Client: A tyrosine on one of the target's helices sits ringed by side chains of my nanobody. The target is a MIR domain-containing protein from Rhizophagus, possibly just one domain of it.

Target sequence: MNITRYYATVHPEEWVNQVQTICLFNNIKQQEKDILKICKLNIDLQISIPNEINTLKELVKALKTHSTFEIYKSGCKYILDQMIFQGDDATKFLADFRSLCFKAEITNPQEIKNRLLEIYSSNEFFKREFPKKISSVTPIDEIYVLCSKVISESSRVVIDDT

Starting nanobody: EVQLVESGGGVVQPGRSLRLSCAASGFTISDYDMHWVRQAPGKGLEWIGNIGYDGSTKYNPSLKSLVTISRDDSTNTLYLQMNSLRAEDTAIYYCARLPTYGRLTSVDDLMFYWGKGTLVTVSS

The predicted pose of the binder on its target:
């Protein structure tokens, strides 16, 4: 049974879920206290957590409070900053982008919009039309739907402009 | 097992230069984007720069003239050269391995690896 030692290598919720999954596949009892004990044994000694953690939810909160989680979020933001849409598979690109925003705990709709404005700077239609259309949109689901639609329209405008 | 071990920190006088090392084991350093970040006391993380798997370098614009990142593939070691050190450069310096975007099968496969850090104190 190989449990990866936690040292901000993944999101704390994802890591706890990985531990639970490993225990399930090895037919270990799934009682929360047993999973919690296994998690605590596999956290790097440099990550100090409160002794009075009695649930997995409390453990995840404690790991998110530790400064190493700020390291993890900064790494996710770095990857987001490098993401440039190349004109293919918009669905996968936006799903990956959205997942990284979640992992970095980027929840502010305006920040998400600001980042999405930069993903397709090589396309003049996108640069012109996305800012206009997105300005009043607030629900995050609608932001991504609109971004996908504008990308799709950008392909058709090239054809229509001849 | 992936490990990153920083070294070369210590107390240095302002205006001096210092080279930090990051010894990597469990993977080939030239297959990944490798990064340097730092955290000054009581401050958030500051990205210093990276060297990509292709050997290209990028730097934080505020530090660009003061730092150089390199690697030695034969010793599997990452370096950070810092020049003209100032008291504000006092920090714990970390090296990190990040996945390369475009080579991920899913962002759920994202694994970050960080060293334990090396302390640099710039003090007169």
């Amino acid at each position: 049974m190989n449990i990866t030692r936690y040292y901000a290598t993944v999101h704390p919720e994802e890591w706890v879920n990985q531990v639970q999954t490993i225990c399930l596949f090895n037919n270990i009892k799934q009682q929360e206290k047993d999973i919690l004990k296994i998690c605590k044994l596999n956290i790097d000694l440099q990550i100090s957590i409160p002794n009075e953690i009695n649930t997995l939810k409390e453990l995840v909160k404690a790991l998110k409070t530790h400064s190493t989680f700020e390291i993890y979020k900064s790494g996710c933001k770095y990857i987001l900053d490098q993401m440039i849409f190349q004109g293919d598979d918009a669905t996968k690109f936006l799903a990956d982008f959205r997942s990284l925003c979640f992992k970095a705990e980027i929840t502010n709709p305006q920040e998400i919009k600001n980042r999405l404005l930069e993903i397709y700077s090589s396309n003049e239609f996108f640069k012109r039309e996305f800012p206009k259309k997105i300005s009043s949109v607030t629900p995050i689901d609608e932001i991504y739907v609109l971004c996908s639609k504008v990308i799709s329209e950008s392909s058709r405008v090239v054809i229509d402009d001849t | 097992e992936v490990q990153l071990v920083e070294s070369g920190g210590g107390v240095v006088q302002p205006g001096r230069s210092l080279r930090l090392s990051c010894a990597a084991s469990g993977f080939t350093i030239s297959d990944y984007d490798m990064h340097w970040v730092r955290q000054a006391p009581g401050k958030g993380l500051e990205w210093i720069g990276n060297i990509g798997y292709d050997g290209s370098t990028k730097y934080n614009p505020s530090l660009k003239s003061l730092v150089t990142i390199s690697r030695d593939d034969s010793t599997n070691t990452l370096y950070l050269q810092m020049n003209s050190l100032r008291a504000e450069d006092t920090a714990i310096y970390y090296c990190a391995r990040l996945p390369t975007y475009g080579r991920l099968t899913s962002v759920d496969d994202l694994m970050f690896y960080w060293g334990k850090g090396t302390l640099v104190t710039v003090s007169s």

How do they meet?

Consultant: Every structure and outcome here is computed, with no binding measured. Numbering is sequential along each chain and follows no antibody scheme.

That tyrosine is target Tyr78. The binder's His35, Trp47 and Leu98 surround it, and Asn50 hydrogen-bonds to it. The binder's CDR3 loop spreads over the neighbouring helical surface, where Phe112 also makes a backbone hydrogen bond to target Thr9. From the framework, Leu45 and Trp114 rest on target Ile71, while Lys116 forms a salt bridge with target Asp44.

Client: What does the mutant Leu98→Tyr + Phe112→Trp + Tyr113→Thr do?

Consultant: It is expected to make little difference, so the start remains the working design. Within CDR3, Tyr98 gains a hydrogen bond to target Ser74. Trp112 covers the same patch as phenylalanine but loses the backbone bond to target Thr9, and Thr113 lets go of that residue too. The binder's Lys116 salt bridge also disappears. Gains and losses may cancel.

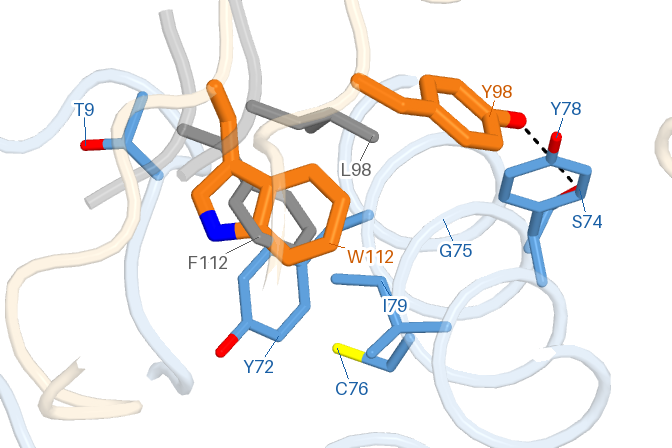
Phe112→Trp and Leu98→Tyr near target Thr9, Ser74 and Tyr78, with old side chains gray, new ones orange and target residues blue. Throughout, dashed lines are the polar contacts of just the one model drawn; the text goes by what most predictions agree on, which may be fewer bonds.

Client: And Gly102→Glu + Met111→Arg + Phe112→Met?

Consultant: This is expected to help, and it becomes the working design. Position 102 has no lasting contact before or after, Arg111 gives up target Val10, and Met112 keeps only target Tyr72 and Gly75. Elsewhere, binder Asp33 gains a hydrogen bond to target Tyr78. The replaced residues mostly lose contacts, which leaves the improvement poorly explained, and none can be credited alone.

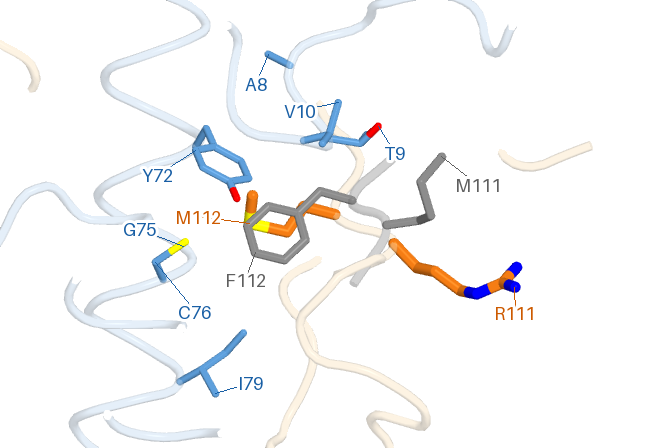
Phe112→Met and Met111→Arg beside target Thr9, Val10, Tyr72 and Gly75.

Client: How about Val107→Glu + Asp108→Gly + Met112→Ser?

Consultant: Expect it to hurt badly, so the working design stays. Binder Val107 lies against target Asp96 and Leu100, and Asp108 pairs with target Lys103. The mutant cannot be placed reliably, so its contacts are unknown. Plausibly, it suffers from bringing an acid near Asp96 while removing a salt bridge and hydrophobic bulk.

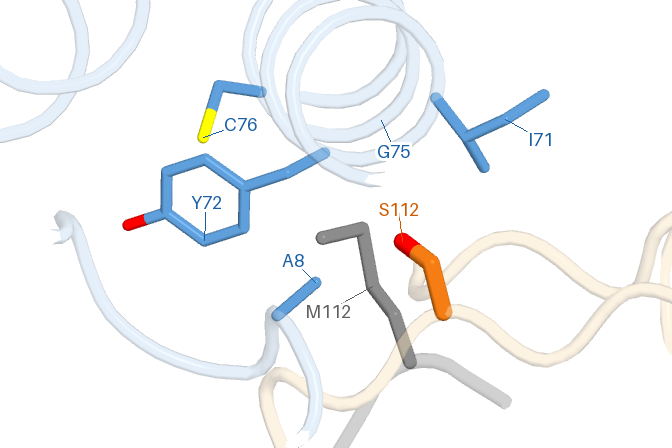
Met112→Ser with target Tyr72, Gly75 and Cys76.

Client: What about Asp33→Glu alone, in CDR1?

Consultant: That is expected to hurt greatly, and aspartate stays. Its hydrogen bond to target Tyr78 gives way to simple packing, the binder shifts, and binder Leu98 loses Tyr78. The charge is unchanged, so the extra methylene probably spoils the geometry around this ring.

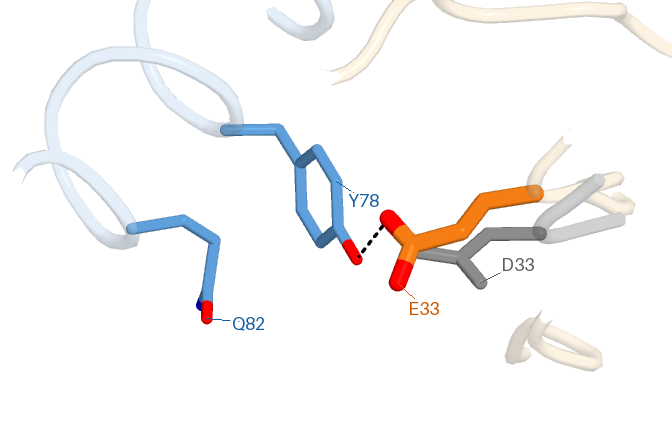
Asp33→Glu beside target Tyr78 and Gln82.

Client: What happens with Met112→Ile?

Consultant: Isoleucine is expected to help and joins the working design. It keeps target Tyr72 and Gly75, adds Cys76 and restores the backbone bond to Thr9. Because it branches close to the backbone and is less flexible than methionine, it may steady the loop while filling this patch. Here the credit belongs to a single replacement.

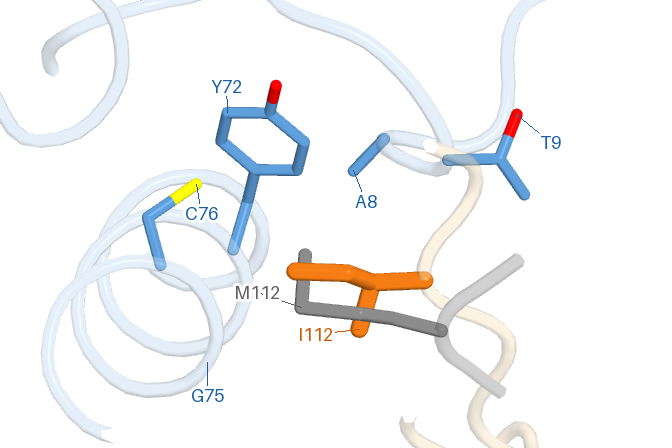
Met112→Ile among target Thr9, Tyr72, Gly75 and Cys76.

Client: And Tyr101→Trp?

Consultant: It is expected to hurt severely, so tyrosine is kept. This CDR3 residue lies against target Met83, Phe93 and Asp96, and hydrogen-bonds to Asp96. Tryptophan retains the hydrophobic partners and reaches target Gln82 but loses Asp96. The site seems to want the hydroxyl as well as the ring.

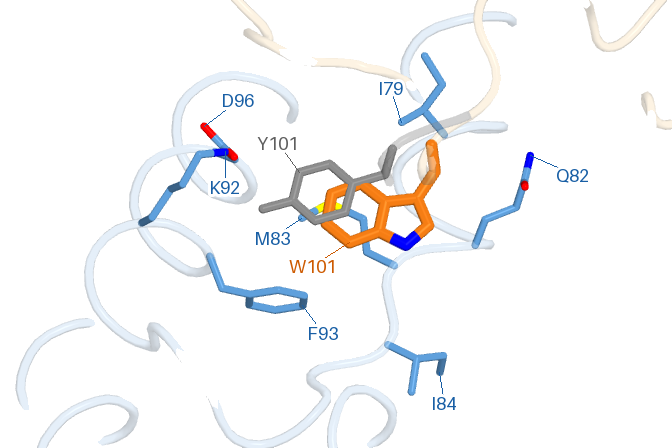
Tyr101→Trp with target Gln82, Met83, Phe93 and Asp96.

Client: How does His35→Thr + Asp108→Thr + Arg111→Gln fare?

Consultant: The set is expected to hurt a great deal and is dropped. In CDR1, the shorter Thr35 no longer reaches target Tyr78, and binder Asn50 loses its hydrogen bond there. Gln111 leaves target Val10, which arginine touches in the working design. Position 108 only grazes the target either way. A loosened hold on Tyr78 is a plausible cause, though it is not isolated.

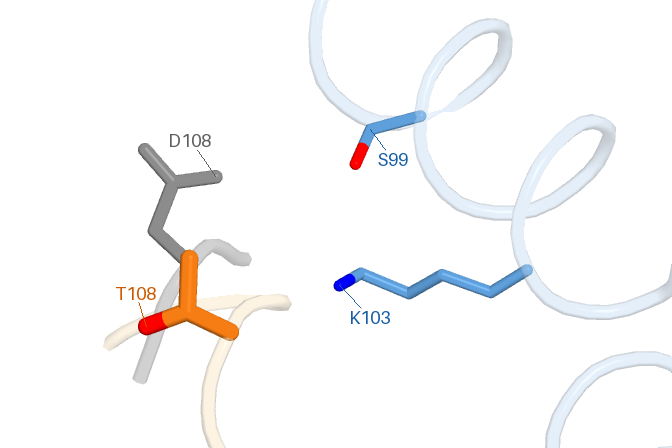
Asp108→Thr near target Ser99 and Lys103.

Client: What of Leu98→Phe + Arg111→Met + Ile112→Pro?

Consultant: These are expected to hurt sharply, and none is kept. Phe98 spreads onto target Ile71 and Ser74, while Met111 trades target Val10 for Thr9, Tyr72 and Lys103. Pro112, however, loses target Cys76 and the backbone bond to Thr9. Proline has no backbone NH and constrains the chain, which may outweigh the added packing.

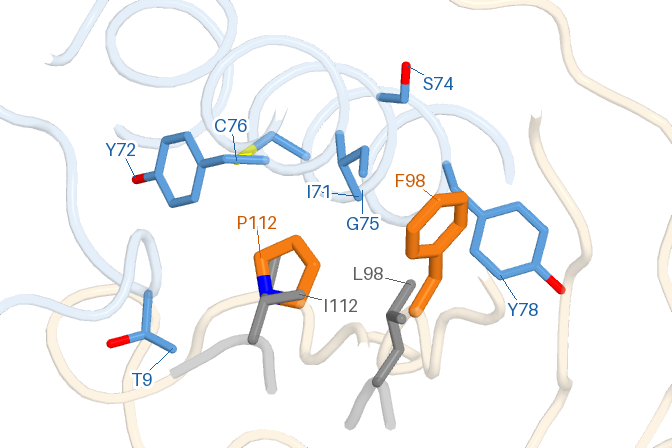
Ile112→Pro and Leu98→Phe with target Thr9, Ile71, Gly75 and Tyr78.

Client: And Tyr101→Asp + Asp108→Lys + Leu110→His?

Consultant: This mutant is expected to hurt heavily and is set aside. No dependable placement emerges, so only the old contacts offer clues. Asp101 would put an acid beside target Asp96, Lys108 a positive charge near target Lys103, and His110 a polar ring where leucine meets target Ile79. Any of these could contribute.

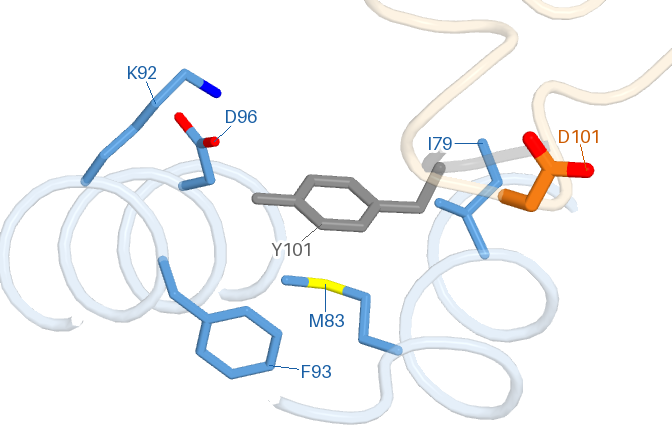
Tyr101→Asp, overlaid on the earlier design's pose, near target Met83, Phe93 and Asp96.

Client: What does Leu110→Met do by itself?

Consultant: It is expected to be about neutral, leaving the working design unchanged. Methionine keeps leucine's contacts with target Ile79 and Lys103 and extends to Leu100. Both hydrophobic chains appear to fit, and the extra reach brings no clear benefit.

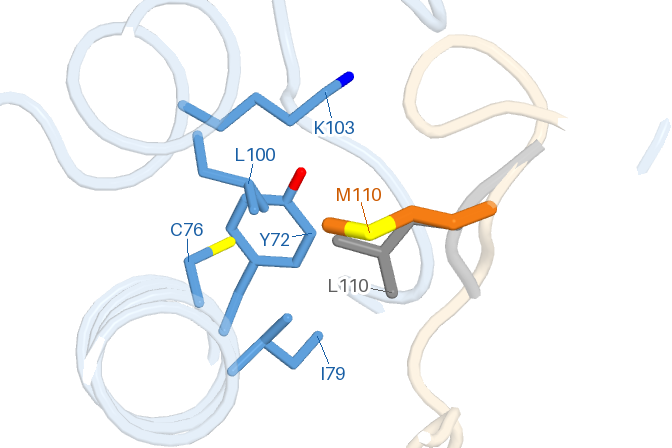
Leu110→Met beside target Ile79, Leu100 and Lys103.

Client: How about Glu102→Pro + Arg111→Met + Ile112→Asn?

Consultant: Together they are expected to hurt badly, so they are not carried forward. In the working design, Glu102 skims target Gln82, Arg111 meets target Val10, and Ile112 covers the patch around target Gly75. The mutant's position is too uncertain to assign contacts. A polar amide on that patch, or a proline restricting CDR3, could be responsible.

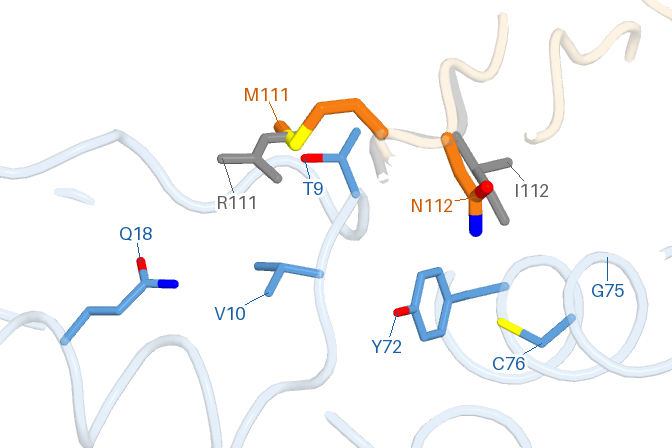
Ile112→Asn and Arg111→Met with target Thr9, Val10, Tyr72 and Gly75.

Client: And Tyr32→His + Leu98→Ile + Leu110→Met?

Consultant: This combination is expected to help, and all of it enters the working design. Position 32, in CDR1, has no stable target contact in either form. Ile98 keeps target Gly75 and exchanges Tyr78 for Ile79, while Met110 again adds target Leu100. Since Met110 alone is about neutral, the gain presumably needs at least one of the others, perhaps through closer packing around Ile79.

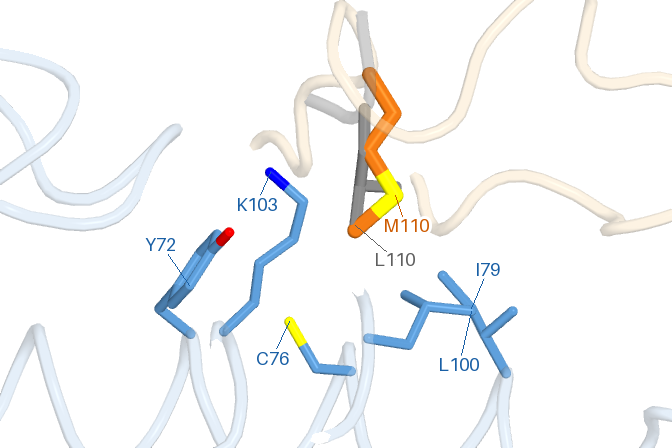
Leu110→Met among target Cys76, Ile79, Leu100 and Lys103.

Client: What comes of Glu102→Thr?

Consultant: No real change is expected, and glutamate stays. Its glancing contact with target Gln82 vanishes with threonine, suggesting that neither this contact nor the charge matters much.

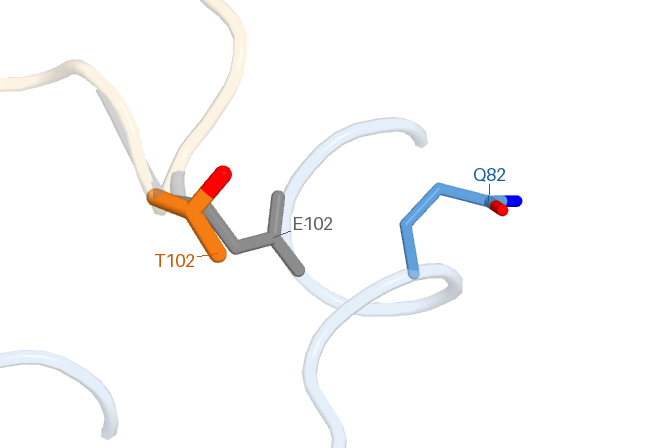
Glu102→Thr near target Gln82.

Client: What about Glu102→Asn + Met110→Phe + Ile112→Ser?

Consultant: Expect this to hurt greatly, so the working design holds. Asn102 is out of contact. Phe110 keeps target Leu100 and gains Asp96 but leaves Ile79 and Lys103. Ser112 merely brushes target Thr9 and Gly75, without the backbone bond. Binder Val107 and Arg111 also shed contacts, suggesting that this stretch of CDR3 sits less snugly.

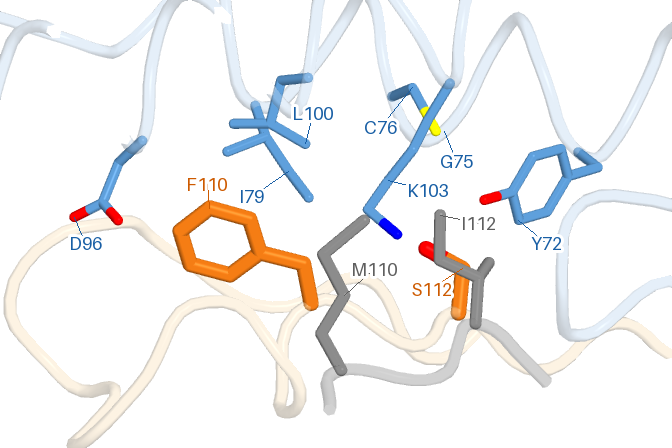
Met110→Phe and Ile112→Ser with target Gly75, Ile79, Asp96 and Leu100.

Client: And His35→Met + Pro99→Trp + Val107→Thr?

Consultant: The mutant is expected to hurt severely and is discarded. Position 35 moves from target Tyr78 to Ser74, and Thr107 loses valine's hold on target Asp96, Leu100 and Lys103. Trp99 keeps target Ile79 and adds Leu100, but binder Ile98 and Met110 both lose Ile79. The large ring may crowd them out, though its effect cannot be separated from the rest.

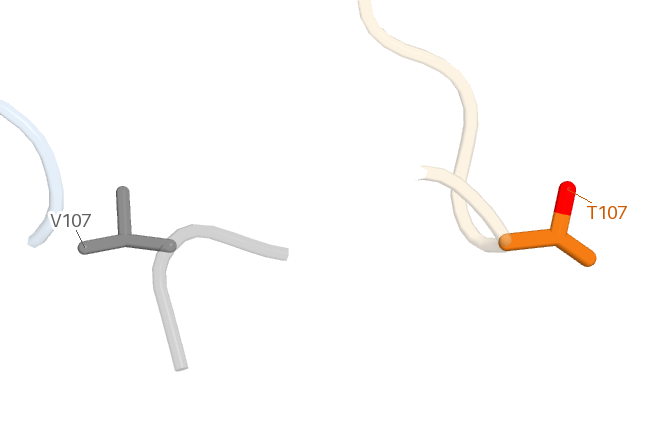
Val107→Thr, with the old binder overlaid on the new pose and no target residue near enough to draw.

Client: How does Glu102→Asn + Ile112→Tyr + Tyr113→His compare?

Consultant: It is expected to hurt and is not adopted. Tyr112 preserves the backbone bond and adds packing against target Thr9 and Ile79. However, His113 only skims Thr9, Asn102 makes no lasting contact, and binder Met110 loses target Leu100 and Lys103. Binder Asp108 also approaches target Glu14, a like charge. These costs may outweigh the gains, which include a salt bridge from binder Arg103 to target Asp88.

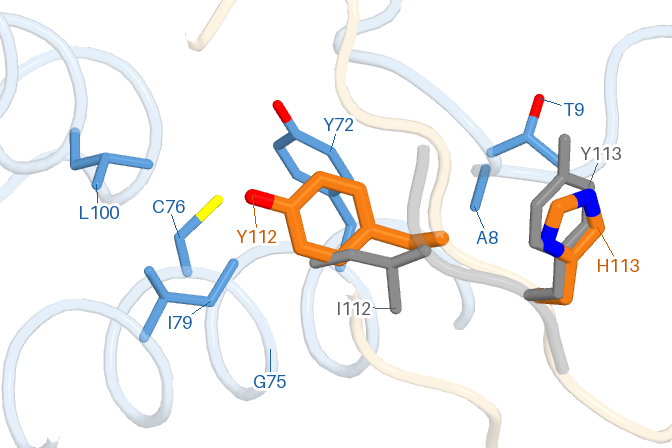
Ile112→Tyr and Tyr113→His beside target Thr9, Tyr72, Cys76 and Ile79.

Client: Which design comes out best overall?

Consultant: The one carrying Tyr32→His + Leu98→Ile + Gly102→Glu + Leu110→Met + Met111→Arg + Phe112→Ile. It is predicted to be far better than the start, and its interface is modelled with confidence.

Its sequence is: EVQLVESGGGVVQPGRSLRLSCAASGFTISDHDMHWVRQAPGKGLEWIGNIGYDGSTKYNPSLKSLVTISRDDSTNTLYLQMNSLRAEDTAIYYCARIPTYERLTSVDDMRIYWGKGTLVTVSS

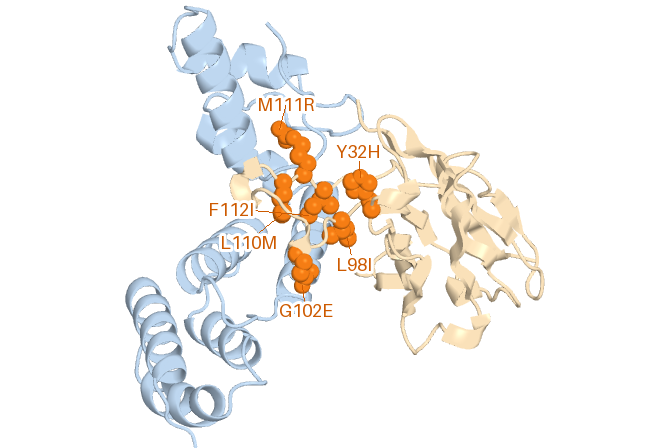
The whole final complex, with the target pale blue, the binder pale orange and side chains that differ from the start as orange spheres.

Client: So what does this target want from a binder?

Consultant: The predictions favor keeping binder His35, Trp47 and Asn50 around target Tyr78, with aspartate rather than glutamate at 33. They also favor tyrosine at 101, whose ring meets target Met83 and Phe93 while it hydrogen-bonds to Asp96. At 112 they favor isoleucine, covering target Tyr72, Gly75 and Cys76 with its backbone bonded to Thr9. Single replacements support the choices at 33, 101 and 112.

With less certainty, they favor moderately sized nonpolar side chains along the target's helices: binder Ile98 and Pro99 against target Ile79, Val107 against target Leu100, and leucine or methionine at 110. Binder position 102 accepts glutamate or threonine. The framework contacts with target Ile71 and Asp44 persist, although no mutant probes them.

The predictions disfavor tryptophan at 101 and combinations that put serine, asparagine or proline at 112, place acids near target Asp96, or pull position 35 away from target Tyr78. Larger side chains often touch more of the target without improving the predicted result, so the favored residue is one that fills its own patch and leaves its neighbours' contacts intact.